The target was a DUF4258 domain-containing protein.

Target sequence: MNNSEKDSILFEIITPLGFVVRTTVGYWNIISTVKHPIMQNRLEDVMQTLMSPDEIRVSKNDEKVFLFYRADGNKRWVCAVSKKLEIDGFLITAYRTSAIKEGILLWQK

Starting minibinder sequence: EKMTLEELIDKLVEKGKKYKNSKDKKAFFKVLFELADEFLKENKNVSKKDLIKIKQILYLFAEDYDDAFDEYFERFRRRLQ

Predicted structure:
Amino acid sequence: MNNSEKDSILFEIITPLGFVVRTTVGYWNIISTVKHPIMQNRLEDVMQTLMSPDEIRVSKNDEKVFLFYRADGNKRWVCAVSKKLEIDGFLITAYRTSAIKEGILLWQK
Amino acid sequence: EKMTLEELIDKLVEKGKKYKNSKDKKAFFKVLFELADEFLKENKNVSKKDLIKIKQILYLFAEDYDDAFDEYFERFRRRLQ
Repeated sequence: MNNSEKDSILFEIITPLGFVVRTTVGYWNIISTVKHPIMQNRLEDVMQTLMSPDEIRVSKNDEKVFLFYRADGNKRWVCAVSKKLEIDGFLITAYRTSAIKEGILLWQK
Repeated sequence: EKMTLEELIDKLVEKGKKYKNSKDKKAFFKVLFELADEFLKENKNVSKKDLIKIKQILYLFAEDYDDAFDEYFERFRRRLQ
């Protein structure tokens, strides 16, 4: 994968909070191969979690960090974590979890 | 002998891979932060887009290193501004 391919936009998703979250091919590759390998085949789940979450929480430590949760089977969720900048945001990380435990509830479908 | 942005990003990722199994994750996050900080001291004209790229990589690995993400982010910001 060459450098210009790493910087290519992989997705841009409008979230229920009204801002776009994006990531690049290279950044997703790091998430899905280094940080959270179980997410390797779950890109669509992450995109759906940003677009159609079951709930959104805001970080207690940074009011511009949002945790998007979407149910993924019994007592399991996909979490997509994003940082909002001035007008849009970027994907920080994504993982699968058995608990919704952090943040302050901001939005629920 | 200045490091390019791409070389910085590659080094941050490489070190992040090595530090995932570290017993002292706080010390290893400090290594990532200091590498990025040295780059920014030597490259005063980093664009906002490129700064976001650096922040993204630091955000990604900071959550492995057990400290409040915001503490490391704010230290990073303060040292640059």

All structures, and the effect of each sequence change, were computed predictions rather than measurements.

## Candidate 1: position 56

Modelling suggested that Q to E at position 56 hindered recognition of the target relative to the template, the best design so far and here the starting sequence. In helix 3, binder Q56 had rested against target Y27 and F90, with a backbone hydrogen bond to Y27. The candidate could not be placed reliably, perhaps because a negative charge was poorly suited to this aromatic patch.

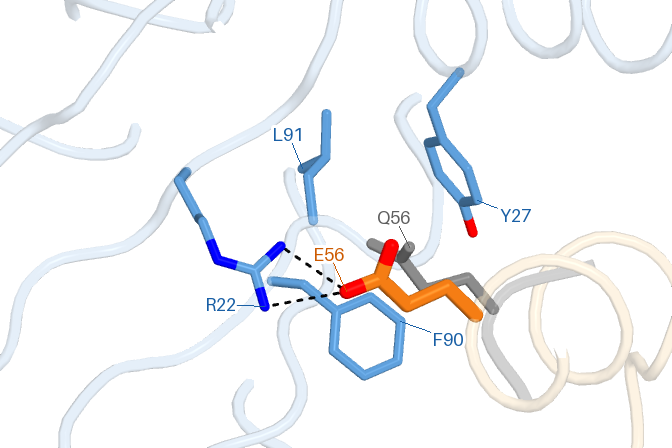
Q to E at position 56, with the old side chain in gray, the new one in orange, and target R22, Y27, F90 and L91 in blue. Only one of the repeated predictions is pictured each time, with dashes for its possible hydrogen bonds; the text counts only contacts that most of the models share.

## Candidate 2: positions 56 and 60

Q to Y at position 56 with L to V at position 60 was expected to weaken binding. Binder L60, also in helix 3, had lain against target I30, I31 and K35 and formed a backbone hydrogen bond to K35. No dependable complex emerged. The shorter valine may have fallen short of that surface, or tyrosine may have crowded target Y27 and F90.

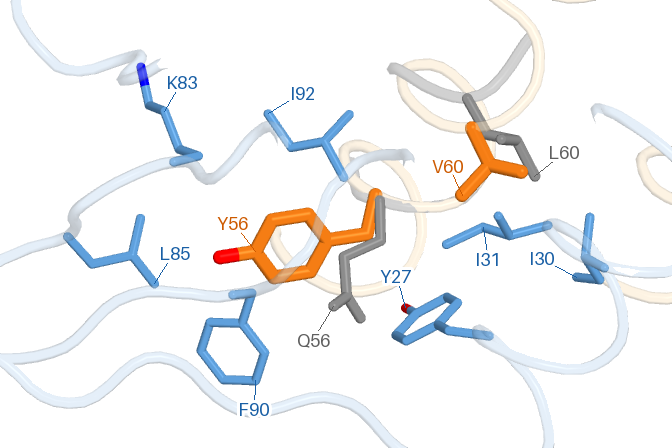
L to V at position 60 and Q to Y at position 56, with target Y27, I30, I31 and F90.

## Candidate 3: positions 17 and 53

With K to L at position 17 and K to R at position 53, predicted affinity decreased. Binder K17 in helix 1 had contacted target V34, and K53 in helix 3 had formed a salt bridge with target D7. Leucine removed a charge, while arginine kept one in a different shape. The binding mode became uncertain, and neither substitution could be blamed alone.

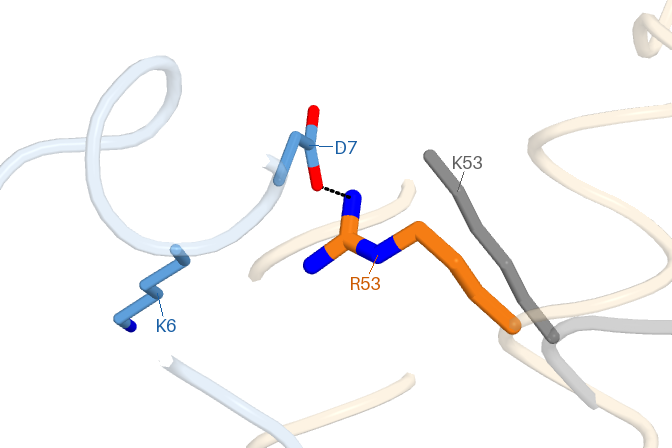
K to R at position 53, with target K6 and D7.

## Candidate 4: position 67

When D to V at position 67 was made, binding was predicted to be better. This binder loop residue had no stable partner as aspartate and only grazed target N61 as valine, so contacts explained little. Removing a negative charge from a loop near target D62 may have helped. This candidate became the template.

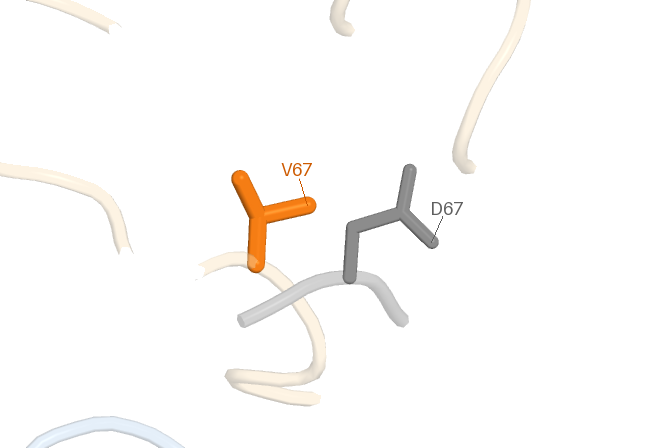
D to V at position 67, with the old binder laid onto the new pose and no target residue close enough to draw.

## Candidate 5: positions 17, 56, 60 and 63

Once the binder took on K to P at position 17, Q to S at position 56, L to Q at position 60 and E to L at position 63, its modelled engagement was severely impaired. The old residues had met target Y27, I30, V34, K35 and F90, and no credible arrangement replaced those contacts. Proline could have disrupted helix 1, and glutamine put a polar group at a hydrophobic contact, but these effects were not separated.

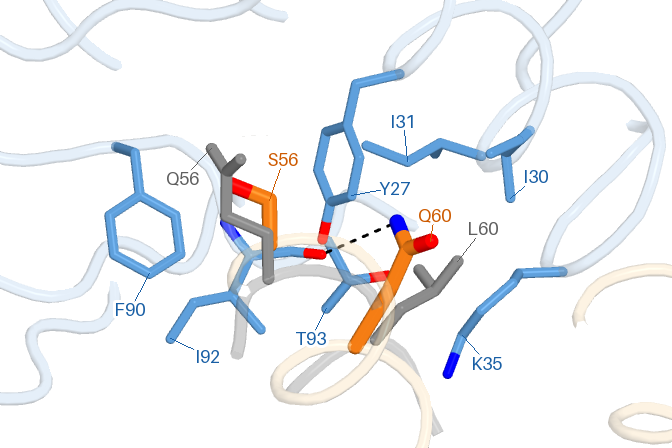
L to Q at position 60 and Q to S at position 56, with target Y27, I30, K35 and F90.

## Candidate 6: position 61

Carrying F to A at position 61, the binder was predicted to bind less well than the template. The phenylalanine in helix 3 had covered target V34 and K35, whereas alanine scarcely reached K35. Salt bridges appeared from binder E6 to target K6 and from binder K49 to target D7, but apparently could not make up for the missing ring.

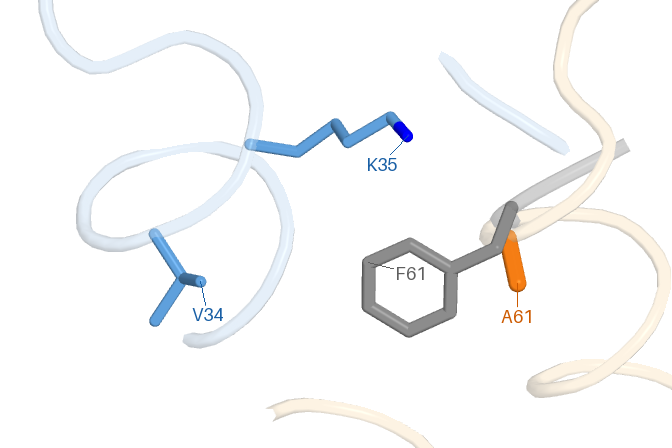
F to A at position 61, with target V34 and K35.

## Candidate 7: positions 6 and 49

Modelling suggested that E to D at position 6 with K to Q at position 49 had little effect on recognition. In helix 1, binder E6 had only brushed target N3, while D6 hydrogen-bonded to it and formed a salt bridge with target K6. Binder position 49, in helix 3, had no lasting contact either way. The new polar bonds may have only repaid the cost of shedding water, and the template was retained.

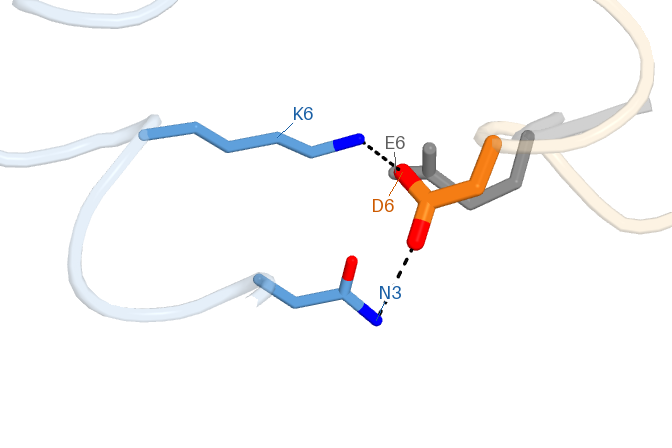
E to D at position 6, with target N3 and K6.

## Candidate 8: positions 63 and 68

E to I at position 63 with A to P at position 68 was expected to improve binding. In helix 3, binder E63 had hardly met target K35, but I63 settled against target I92. In the following loop, P68 gave up alanine's faint contact with target N61, and elsewhere binder E6 gained a salt bridge with target K6. Added hydrophobic packing or a stiffer loop could have been responsible, and both substitutions entered the template.

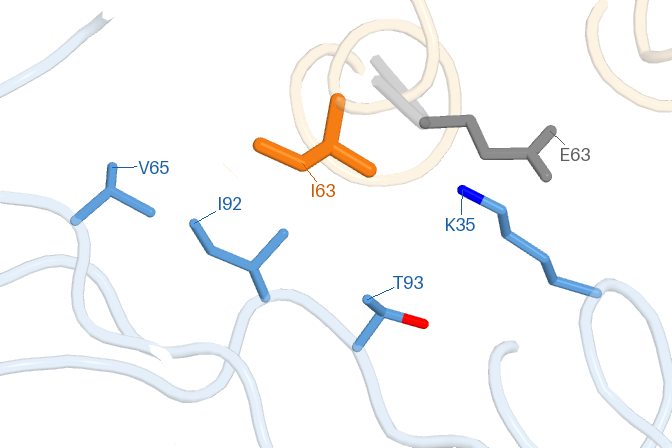
E to I at position 63, with target K35, V65, I92 and T93.

## Candidate 9: position 6

After E to Q at position 6, predicted affinity stayed about level. Binder E6 had made a hydrogen bond to target N3 and a salt bridge with target K6, and neutral glutamine kept only glancing contact with them. That charge pair therefore seemed to contribute little. The template kept E6.

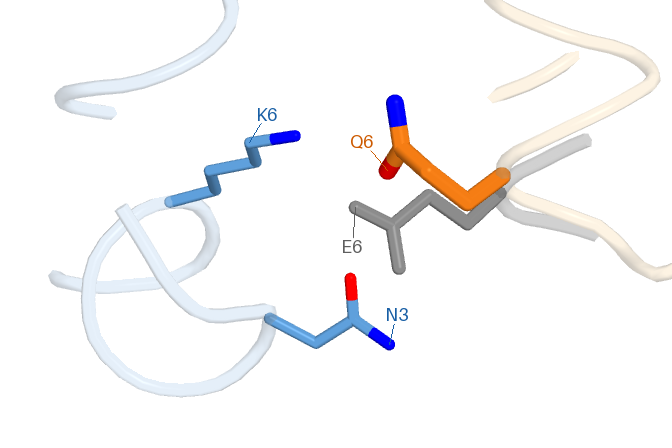
E to Q at position 6, with target N3 and K6.

## Candidate 10: position 53

When K to A at position 53 was made, computed binding was far poorer. Alanine could not supply the salt bridge from binder K53 to target D7, and the binder no longer had a well-defined position. Because this substitution came alone, it pointed to the lysine as an anchor of the interface.

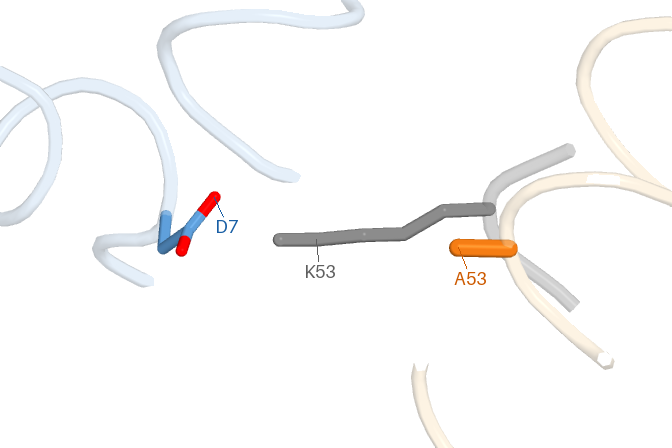
K to A at position 53, with the candidate laid onto the earlier design's pose beside target D7.

## Candidate 11: positions 17, 60, 66 and 70

Once the binder took on K to W at position 17, L to Y at position 60, D to Y at position 66 and D to Q at position 70, its predicted engagement fell sharply. Binder K17 had contacted target V34, and L60 had met target I30 and K35. Binder loop residue D66 had hydrogen-bonded to target N61, while D70 in helix 4 had paired with target K83 despite lying near the like-charged target D62. No reliable complex was found. Crowding by the large rings and loss of the polar bonds were both plausible causes.

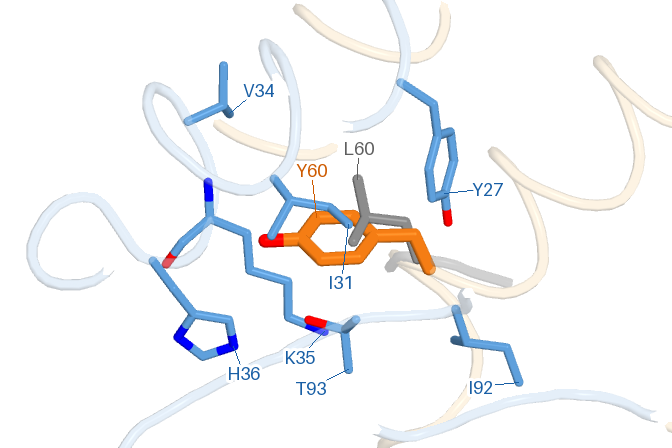
L to Y at position 60, with the candidate laid onto the earlier design's pose among target Y27, I31, K35, I92 and T93.

## Candidate 12: position 6

Carrying E to N at position 6, the binder was essentially unchanged in predicted binding. Asparagine preserved the hydrogen bond to target N3 but lost the salt bridge with target K6, again suggesting that this charge was dispensable. The substitution was not carried forward.

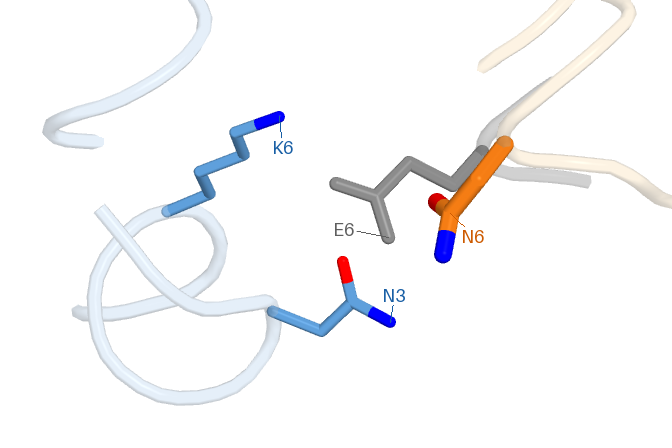
E to N at position 6, with target N3 and K6.

## Candidate 13: position 57

Modelling suggested that I to M at position 57 hindered recognition. Binder I57 in helix 3 had leaned on target Y27, and methionine reached both Y27 and target I30. The broader contact did not explain the decline, although holding a more flexible side chain in place may have carried a cost.

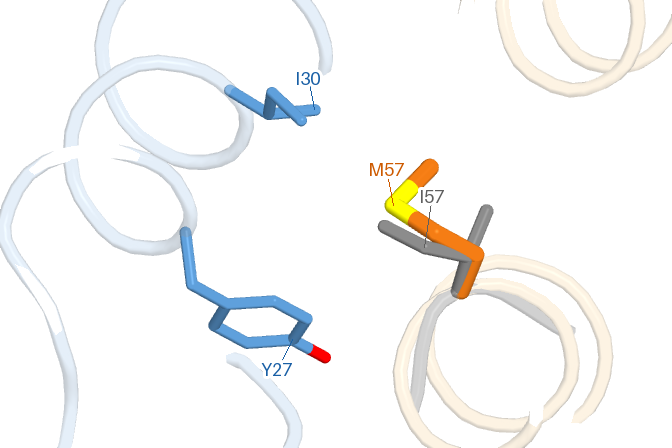
I to M at position 57, with target Y27 and I30.

## Candidate 14: positions 22, 52, 56 and 61

Together, S to E at position 22, I to T at position 52, Q to R at position 56 and F to W at position 61 were expected to improve binding. Binder positions 22, in a loop, and 52, in helix 3, had no persistent target contact before or after. Binder R56 kept glutamine's backbone hydrogen bond to target Y27 and its packing with Y27 and F90. Binder W61 spanned target V34 and K35, where phenylalanine in this template had met only V34.

A hydrogen bond from binder Y59 to target K83 was lost. The larger indole ring, or arginine's compatibility with aromatic neighbours, may have outweighed that loss, but this candidate isolated neither. All four substitutions joined the template.

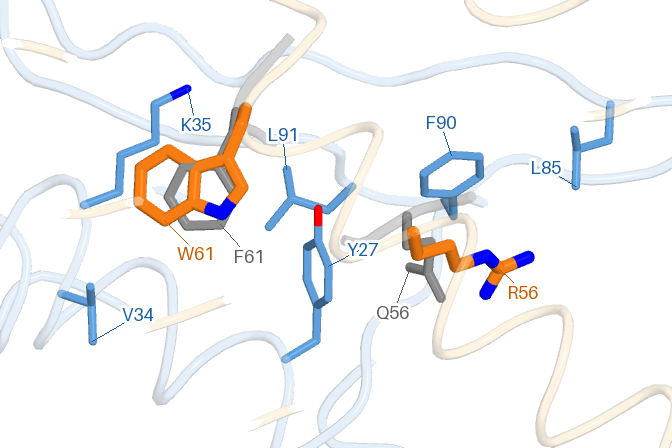
Q to R at position 56 and F to W at position 61, with target Y27, V34, K35 and F90.

## Candidate 15: position 13

With V to N at position 13, predicted affinity increased. Binder V13 in helix 1 had touched target I30 and V34, and asparagine kept only V34. Elsewhere, binder L60 gained contact with target T93 and binder E6 stopped packing against target N3. The local contacts offered no clear reason for the gain, which may have reflected a small shift in how the binder sat. N13 was carried forward.

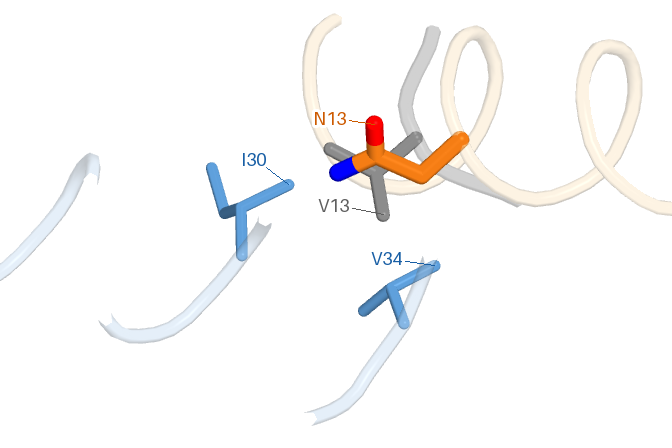
V to N at position 13, with target I30 and V34.

## Candidate 16: position 17

When K to V at position 17 was made, binding was predicted to be much poorer. Binder K17 had lain against target V34, and with valine the complex could not be modelled with confidence. Lysine's reach, charge or greater helix preference may have mattered. Earlier candidates with leucine, proline or tryptophan here had also fared worse, though each carried other substitutions.

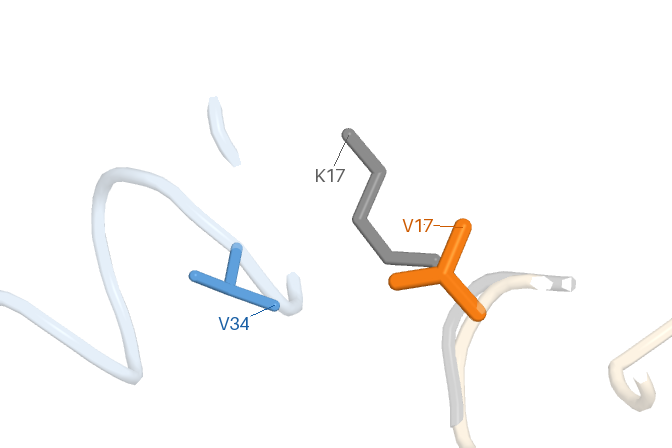
K to V at position 17, with target V34.

## Candidate 17: position 61

Once the binder took on W to F at position 61, its modelled engagement was greatly impaired. Binder W61 had covered target V34 and K35, and the reversion left no trustworthy placement. This isolated tryptophan's value in the current template, probably through its broader ring. Earlier templates had docked with phenylalanine, so the dependence seemed to involve the surrounding sequence.

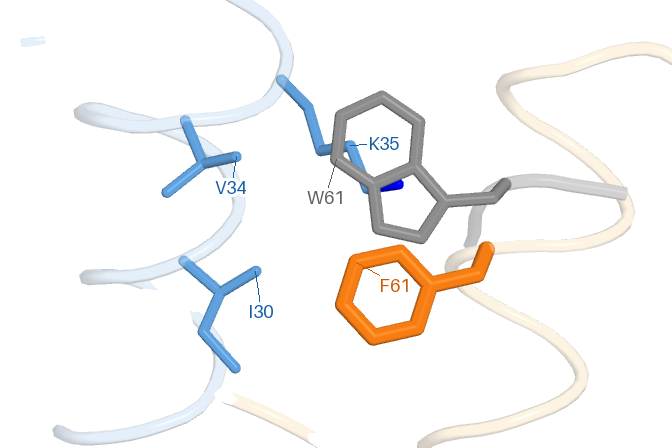
W to F at position 61, with target I30, V34 and K35.

## The resulting design

Candidate 15 was the best overall, with a confidently modelled interface and far better predicted binding than the starting design. It carried V to N at position 13, S to E at 22, I to T at 52, Q to R at 56, F to W at 61, E to I at 63, D to V at 67 and A to P at 68.

Final sequence: EKMTLEELIDKLNEKGKKYKNEKDKKAFFKVLFELADEFLKENKNVSKKDLTKIKRILYLWAIDYDVPFDEYFERFRRRLQ

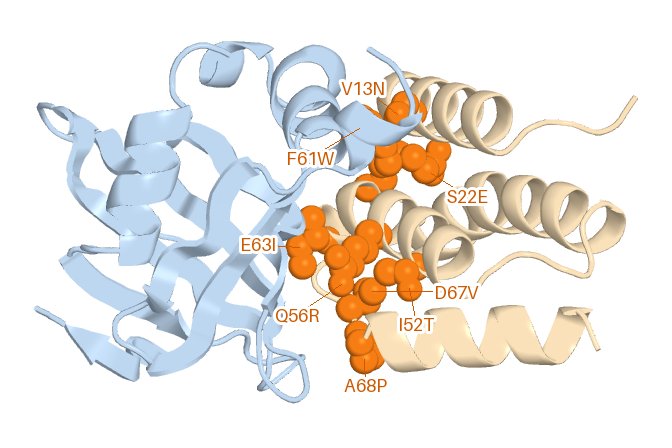
The whole final complex, with the target in pale blue, the binder in pale orange and side chains that differ from the start as orange spheres.

The predictions favored an interface built on binder helix 3 and supported by helix 1. The strongest evidence was for lysine at 53 opposite target D7, tryptophan at 61 over target V34 and K35, and lysine at 17 beside target V34. Isoleucine was preferred to methionine at 57, against target Y27, as were asparagine to valine at 13 and valine to aspartate at 67. Arginine at 56 by target Y27 and F90, leucine at 60 by target K35 and T93, and isoleucine at 63 by target V81 and I92 were also favored, though tested only in combinations.

The final model also placed binder Y59 against target K83, F90 and I92, hydrogen-bonded binder D66 to target S59 and N61, and paired binder K49, D64 and D70 with target D7, K35 and K83, respectively. None of these binder residues was varied alone. Position 6 accepted every polar replacement tried, with no clear gain.

The predictions disfavored smaller side chains at 17, 53 and 61, a negative charge at 56, and every combination that replaced L60. Overall, they favored close hydrophobic and aromatic packing across target Y27, V34, K35, F90 and I92, with the salt bridge from binder K53 to target D7 kept intact.